# Mutating a nanobody against a Sphingomonas endonuclease domain-containing protein

Target sequence: MRRAMTEPENRLWLALRGRRLNGVKFARQVVVGPYIVDFCARTPRLAIEVDGDTHTDQSRDDRRTSALARMGYRVIRFANSDIMTNIDGVLHDIGVALAATPHPTLSPPGRGLSDDRP

Starting nanobody (VHH): QVQLVESGGGLVQAGGSLRLSCAASGFTSSVGSLHWYRQAPGKEREWVAAISLNGRLTHYADSVKGRFTISRDNAKNTVYLQMNSLKPEDTAVYYCNVRLFLRSGPIENYWGQGTQVTVSA

Here is the predicted structure of the unmutated complex.
């Protein structure tokens, strides 16, 4: 259970909830292994994280991303400012990321972890 | 090195048309998108339209829907913004922006230098 959403998180959630983006079900504050992911679709496996600043520890982020990838999730991070000033661009990009995983019509995942590899 | 070059801007009378181009190079085919933004003097940058790099997904801001069309030339790595029924309020510097999802994690984000569009009454 998350204590409270930030304003950028709330704005993004209002756009994602209720299958509003391409009919895909997103959930928020989803436990995946040792992590709690801000927003998550299970079909396809997409994790979306809202990052609050430019001070992010890149080593920690890389470890977190690698661990989620081993569990089959593509991870995409958006800055708070991107969401607050560019929500339409963010939603377009999420749509692209969803389409880049196994079949955009929400087919059950039956693939390995990397559909973008050559 | 990723390079984006916008062209096609200029001066046009209200009601006229222009076609902007964004020539993108320096990256291999990947999952991503190309966006057009615009910025008028003294205003914040405004998102205009987007197309996925594979050309399958397009979206438009409400203010331009029905007047602007984004498209790509599969052969040339060039994205176009056809702007019809131009209004003085479309006056701005137009920027292309490429976002690449090469790997999980942060989106790679590249900007062009911009091209001026001026619409006179």
């Amino acid at each position: 259970m998350r204590r409270a959403m930030t304003e950028p998180e709330n704005r993004l959630w209002l756009a994602l909830r209720g299958r509003r983006l391409n009919g895909v079900k997103f959930a928020r504050q989803v436990v995946v292994g040792p992590y709690i992911v801000d927003f998550c679709a299970r079909t396809p496996r997409l994790a979306i994280e809202v990052d609050g600043d430019t001070h992010t520890d890149q080593s920690r982020d890389d470890r977190r991303t690698s661990a989620l990838a081993r569990m089959g999730y593509r991870v995409i991070r958006f800055a708070n400012s991107d969401i607050m000033t560019n929500i339409d661009g963010v939603l377009h990009d999420i749509g692209v990321a969803l389409a880049a995983t196994p079949h955009p019509t929400l087919s059950p995942p039956g693939r390995g972890l990397s559909d973008d590899r050559p | 090195q990723v390079q984006l070059v916008e062209s096609g801007g200029g001066l046009v009378q209200a009601g006229g048309s222009l076609r902007l181009s964004c020539a993108a190079s320096g990256f291999t085919s990947s999952v991503g998108s190309l966006h057009w933004y615009r910025q008028a003097p003294g205003k914040e940058r405004e998102w205009v339209a987007a197309i996925s790099l594979n050309g399958r997904l397009t979206h438009y801001a409400d203010s331009v829907k029905g007047r602007f069309t984004i498209s790509r030339d599969n052969a040339k790595n060039t994205v176009y913004l056809q702007m019809n029924s131009l209004k003085p309020e479309d006056t701005a510097v137009y920027y292309c922006n490429v976002r690449l999802f090469l790997r999980s994690g942060p989106i790679e984000n590249y900007w062009g230098q911009g091209t001026q569009v001026t619409v006179s009454a």

The site on this endonuclease domain-containing protein combined a helical surface with a neighbouring strand. The nanobody's Arg99, in CDR3, formed salt bridges with target Asp82 and Asp93, and its Ser33 and His35 also hydrogen-bonded to Asp93. CDR2 met target His92 and Val96, while the CDR3 tip lay along target residues 75–78.

All structures and outcomes here were computed, and none was checked by experiment. Numbering is sequential along each chain, not by an antibody scheme. Mutations always refer to the nanobody, and each mutant was compared with the working design, the best one so far.

## p.Val31Ile + p.Ala50Glu + p.His59Thr + p.Arg99Lys

Predicted affinity fell sharply, and no reliable complex emerged. The original side chains had engaged target Ala100, His92, Asp82 and Asp93. With all four changed together, no single cause could be identified.

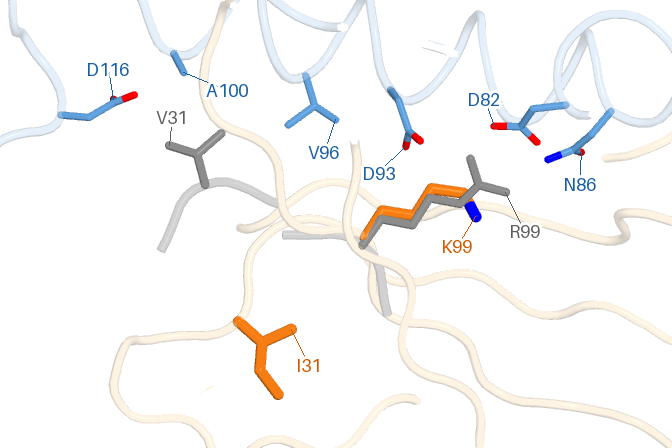
Mutations p.Arg99Lys + p.Val31Ile on the earlier pose near target Asp82, Asp93 and Ala100, with old side chains gray, new ones orange and target residues blue. The close-ups each come from a single predicted structure, whose polar contacts are dashed; the text follows the consensus of the predictions, so the two can differ.

## p.Leu102Glu + p.Ser104Ala + p.Asn109Ser

Computed binding went up, making this mutant the working design. In CDR3, Glu102 gained a backbone hydrogen bond to target Arg74, whereas Ala104 gave up serine's bond to target Val75. Position 109 stayed out of contact. Elsewhere, Ser33 bonded to target His92 and Phe101 packed against target Ile76, suggesting a better-seated interface.

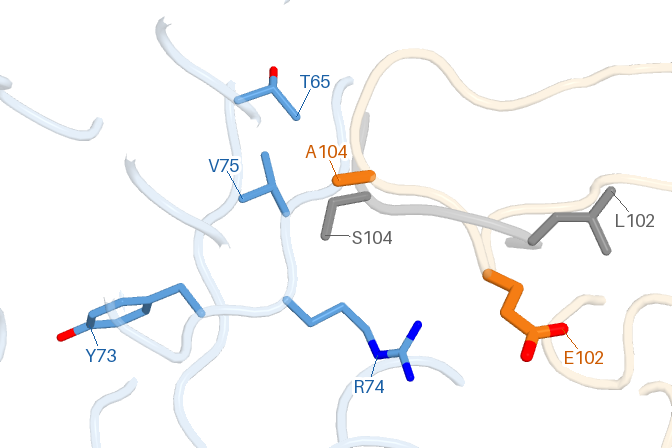
Mutations p.Ser104Ala + p.Leu102Glu near target Thr65, Arg74 and Val75.

## p.Arg99Trp

This mutation was predicted to be severely damaging. The nanobody adopted a different pose, with Trp99 against target Leu21, Asn22, Gly95 and Leu106. A neutral ring cannot form salt bridges, so arginine's pairing with the two target aspartates had probably anchored the earlier pose.

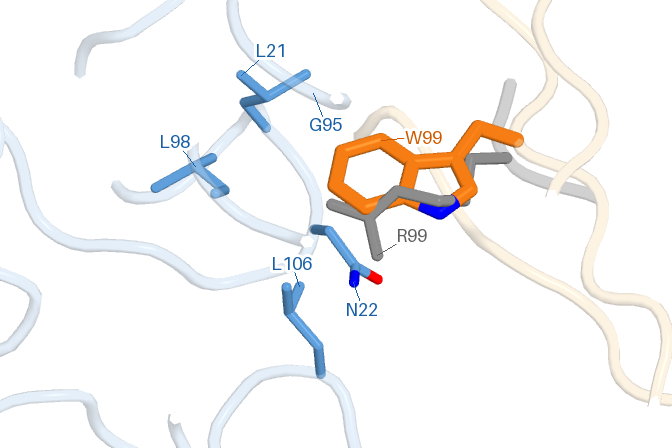
Mutation p.Arg99Trp near target Leu21, Asn22 and Leu106, with the old binder laid onto the new pose.

## p.Gly32Asp + p.Ser52Pro + p.Glu102Phe + p.Gly105Arg

The predicted effect was strongly negative, leaving the pose uncertain. Gly32 and Ser52 had bordered target Val96, Glu102 had bonded to target Arg74, and Gly105 had paired backbones with target Arg77. Charged side chains in place of glycines may have crowded these close approaches.

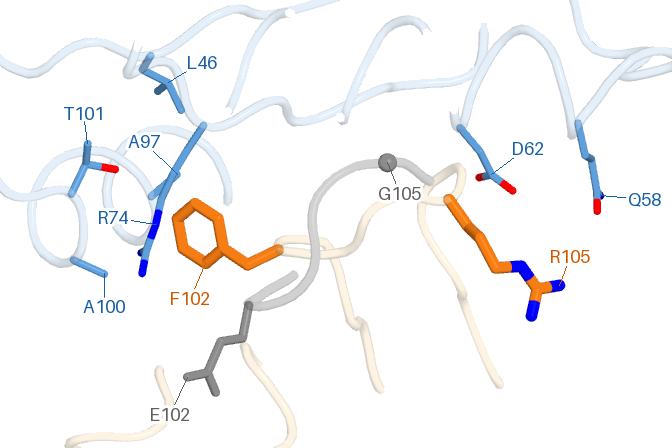
Mutations p.Gly105Arg + p.Glu102Phe with target Gln58, Asp62 and Arg74.

## p.Arg56Pro + p.Leu57Tyr + p.Glu102Leu

Predicted affinity fell. In CDR2, position 56 remained out of contact, and Tyr57 packed on target Ala99 instead of Val96. Leu102 only grazed target Arg74, and Gly105 lost its bond to target Arg77, suggesting a looser hold on the strand.

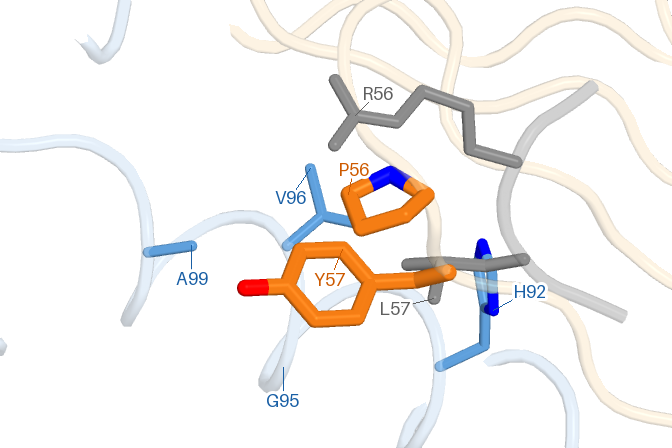
Mutations p.Leu57Tyr + p.Arg56Pro near target His92, Val96 and Ala99.

## p.Thr58Leu + p.Arg99Ser + p.Pro106Ala

Computed binding went down. Ser99 hydrogen-bonded to target Asp93, but a short, neutral side chain could not replace arginine's salt bridges. Ala106 also lost proline's packing on target Arg77, and Leu58 lost a faint contact with target His92.

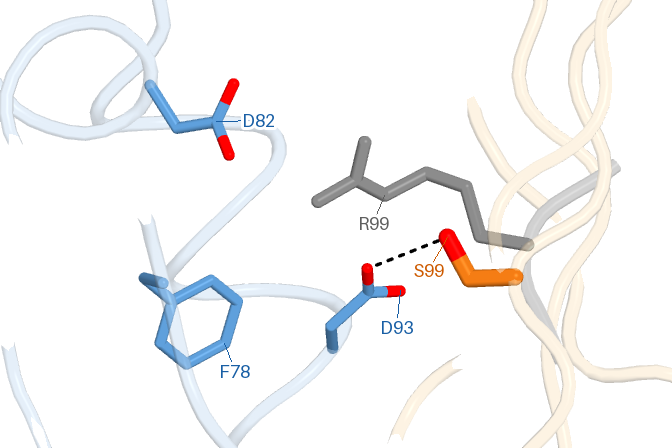
Mutation p.Arg99Ser beside target Phe78, Asp82 and Asp93.

## p.Glu102Gly

The predicted effect was negative. The backbone bond to target Arg74 survived, but neighbouring Phe101 no longer packed on target Ile76. Glycine's flexibility may have loosened the loop.

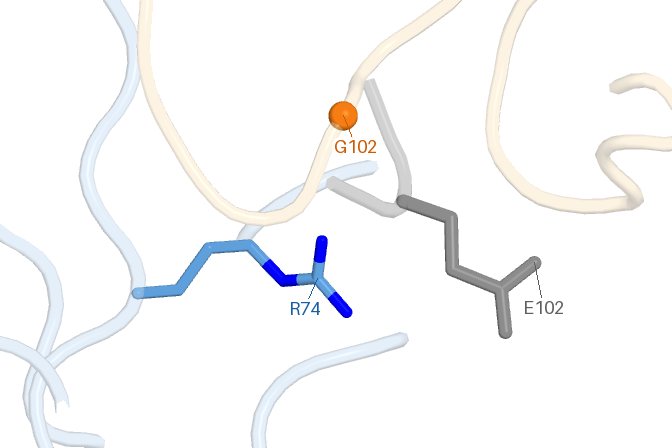
Mutation p.Glu102Gly beside target Arg74.

## p.Ser33Asp + p.Leu57Val + p.Glu102Asn

Predicted affinity dropped steeply, with no dependable pose. Ser33, in CDR1, had bonded to target His92 and Asp93, so aspartate there probably met a like charge. The other mutations altered residues contacting target Val96 and Arg74 and could have contributed.

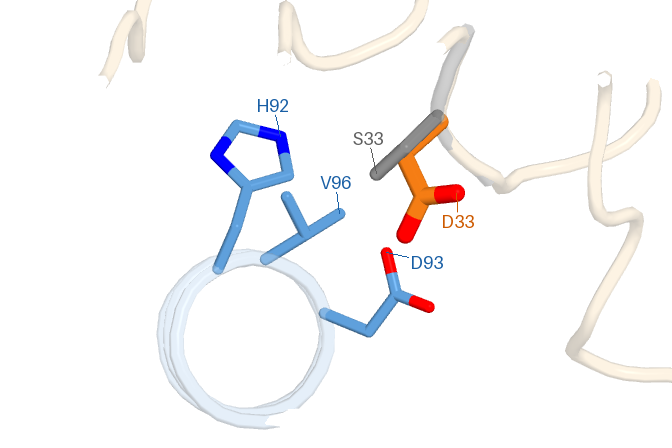
Mutation p.Ser33Asp on the earlier pose near target His92, Asp93 and Val96.

## p.Leu57Pro + p.Arg99Lys + p.Ala104Gly

This combination was predicted to be highly damaging. Lys99 kept the salt bridge to target Asp93 but not Asp82, perhaps because one amino group spans less than arginine's broad guanidinium. The pose shifted, Pro57 and Ser52 both lost target Val96, and Gly104 merely brushed target Arg74.

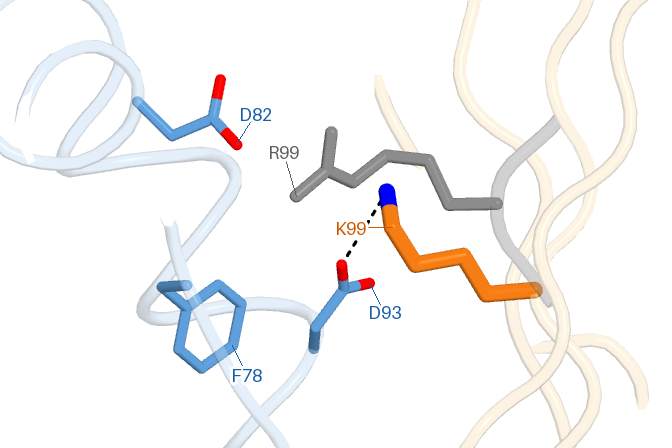
Mutation p.Arg99Lys beside target Phe78, Asp82 and Asp93.

## p.Gly32Ala + p.Ser33Lys + p.Thr58Phe + p.Arg103Tyr

Computed binding went far down, and no convincing complex formed. Lysine's charge might have suited target Asp93, but its length may not have fitted Ser33's place. The other three positions had touched the target only lightly.

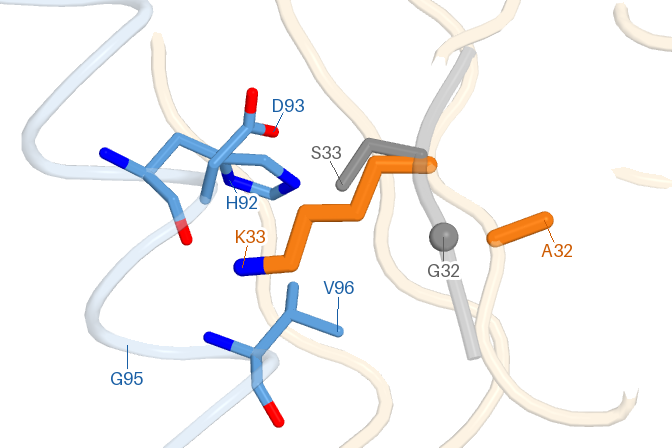
Mutations p.Ser33Lys + p.Gly32Ala on the earlier pose near target His92, Asp93 and Val96.

## p.Arg56Pro + p.Leu57Tyr + p.His59Pro + p.Ile107Val

Predicted affinity rose, and this mutant became the working design. In a shifted pose, Tyr57 covered target Gly95, Val96 and Ala99 and hydrogen-bonded to Asn22, using both ring and hydroxyl. Val107 packed on target Ile76 and Phe78 and paired backbones with Arg77. Pro56 made no steady contact.

Pro59 gave up histidine's bond to target His92, while framework Trp47 now packed on that residue and framework Tyr37 bonded to the target's Gly89 backbone. The mutations at 56 and 57 had appeared in a mutant predicted to be weaker, so their value apparently depended on the accompanying changes.

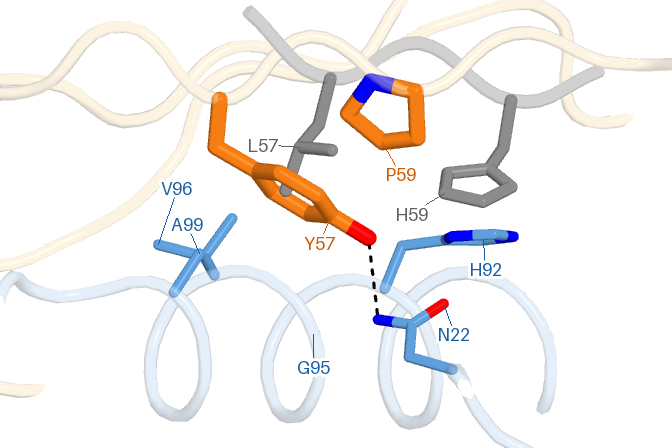
Mutations p.Leu57Tyr + p.His59Pro near target Asn22, His92, Val96 and Ala99.

## p.Glu102Leu

Restoring leucine was predicted to be advantageous, and it was carried forward. Glu102 had no steady contact in the shifted pose, and Leu102 only skimmed target Arg77. The benefit seemed indirect: Arg103 gained a salt bridge to target Asp62, a backbone bond to Thr65 and a hydrogen bond to Ser66, although Ala104 lost its packing on Asp62.

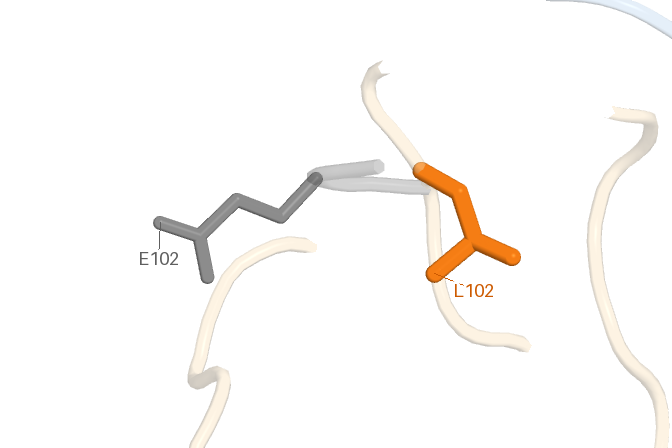
Mutation p.Glu102Leu, with no target residue close enough to be drawn.

## p.Tyr57Leu + p.Pro59His + p.Ala104Ser + p.Ser109Asn

Computed binding went down with these reversions. The pose shifted, and His59 and Ser104 recovered their bonds to target His92 and Val75, while Asn109 grazed Asp82. However, Leu57 reached only target Val96, and Arg103 lost its salt bridge. The recovered bonds apparently did not compensate.

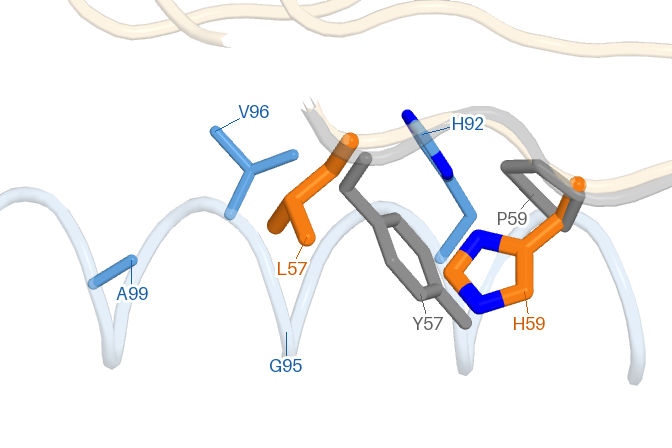
Mutations p.Tyr57Leu + p.Pro59His near target His92, Val96 and Ala99, with the old binder laid onto the new pose.

## p.Arg99Tyr + p.Leu102Ile + p.Arg103Ile

Predicted affinity fell heavily, and the nanobody could not be placed reliably. Replacing both arginines removed the charges paired with target Asp62, Asp82 and Asp93, which probably mattered more than the conservative change at 102.

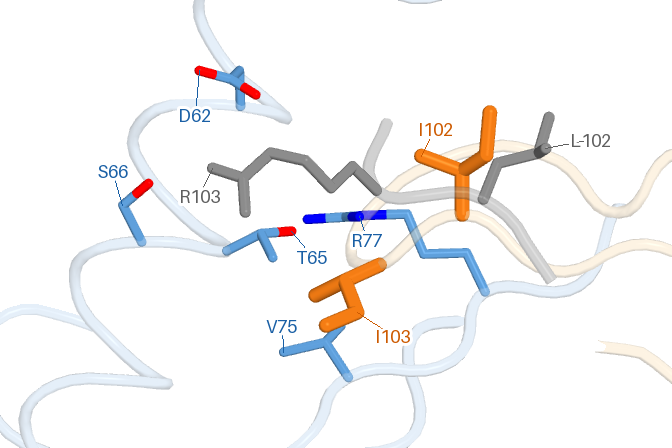
Mutations p.Arg103Ile + p.Leu102Ile on the earlier pose near target Asp62, Ser66 and Arg77.

## p.Ser52Ala + p.Arg99Pro + p.Arg103Ser + p.Ala104Phe

The predicted effect was markedly negative, with no credible pose. The same salt bridges were removed, and a bulky ring replaced the methyl group lying against target Gln58 and Asp61. Position 52, beside target Val96, also lost its hydroxyl.

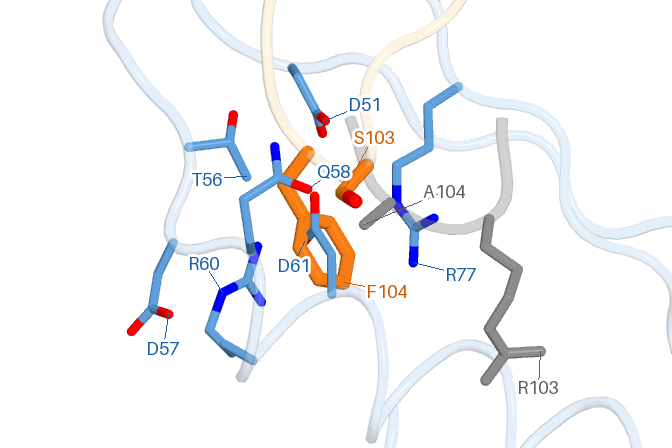
Mutations p.Arg103Ser + p.Ala104Phe on the earlier pose near target Gln58, Asp61 and Arg77.

## p.Ser33Ile + p.Phe101Leu + p.Gly105Glu + p.Val107Thr

These mutations were predicted to be very damaging, and the pose was unresolved. Isoleucine could not supply Ser33's bond to target Asp93, and Glu105 would put negative charge beside target Asp61. Smaller Leu101 and more polar Thr107 may also have packed less well around target Ile76.

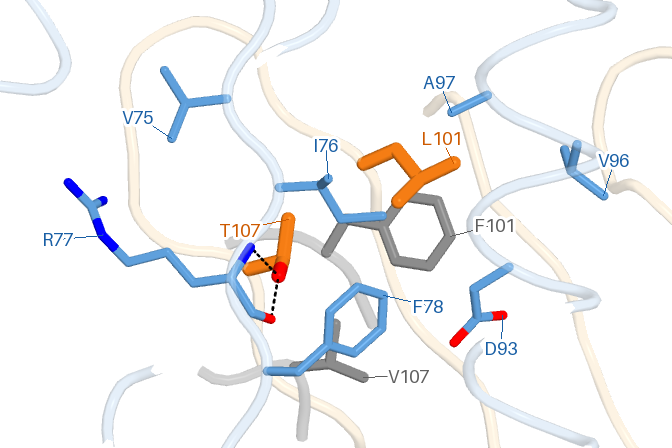
Mutations p.Phe101Leu + p.Val107Thr near target Ile76, Phe78 and Val96.

## p.Ser33Glu + p.Asn97Ser + p.Arg103Leu

Computed binding dropped greatly, and no trustworthy pose remained. Glu33 probably repelled target Asp93, while Leu103 could not pair with target Asp62. Asn97 had made only marginal contact with target Asn86.

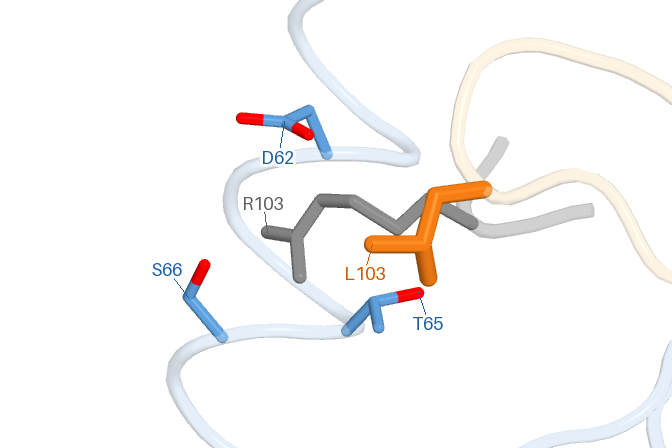
Mutation p.Arg103Leu on the earlier pose near target Asp62, Thr65 and Ser66.

## p.Pro59Arg

Predicted affinity fell substantially. Arg59 still packed on target His92, but the pose shifted: Trp47 lost that residue, Tyr37 lost its bond to target Gly89, and Arg103 lost its salt bridge. The long, charged side chain apparently unsettled the wider interface.

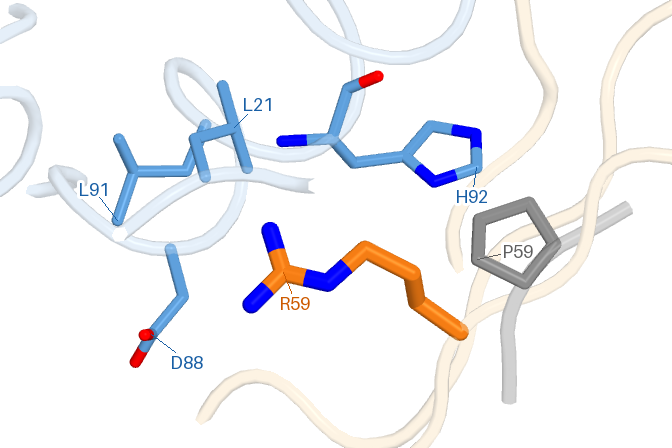
Mutation p.Pro59Arg near target Asp88, Leu91 and His92.

## The overall best design

The best design carried p.Arg56Pro + p.Leu57Tyr + p.His59Pro + p.Ser104Ala + p.Ile107Val + p.Asn109Ser, with position 102 back at leucine. Its interface was modelled with confidence, and its predicted binding was far better than at the start.

Final sequence: QVQLVESGGGLVQAGGSLRLSCAASGFTSSVGSLHWYRQAPGKEREWVAAISLNGPYTPYADSVKGRFTISRDNAKNTVYLQMNSLKPEDTAVYYCNVRLFLRAGPVESYWGQGTQVTVSA

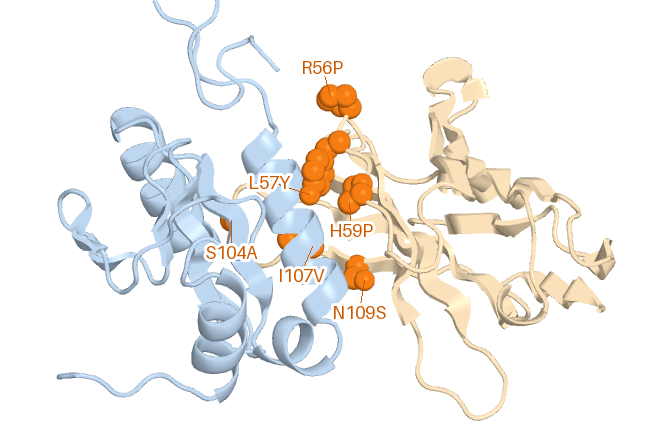
The final complex, with the target pale blue, the binder pale orange and side chains differing from the start as orange spheres.

## What this target wants from a binder

The predictions favored arginine at binder positions 99 and 103, pairing with target Asp82 and Asp93 and with Asp62, respectively. Small, polar Ser33 and His35 added hydrogen bonds to Asp93. Hydrophobic Phe101, Pro106 and Val107 covered the target strand, with little bulk at 104 and 105 beside target Asp61. Tyr57 lay across the helix at target Val96, and compact Pro59 suited the pose in which Tyr37 and Trp47 also gripped the target.

The predictions disfavored tryptophan at 99, arginine at 59 and glycine at 102, each tested alone. Every mutant replacing Ser33, Arg99 or Arg103 also had lower predicted affinity, though nearly all carried other changes. Acidic side chains facing the target's aspartates appeared best avoided.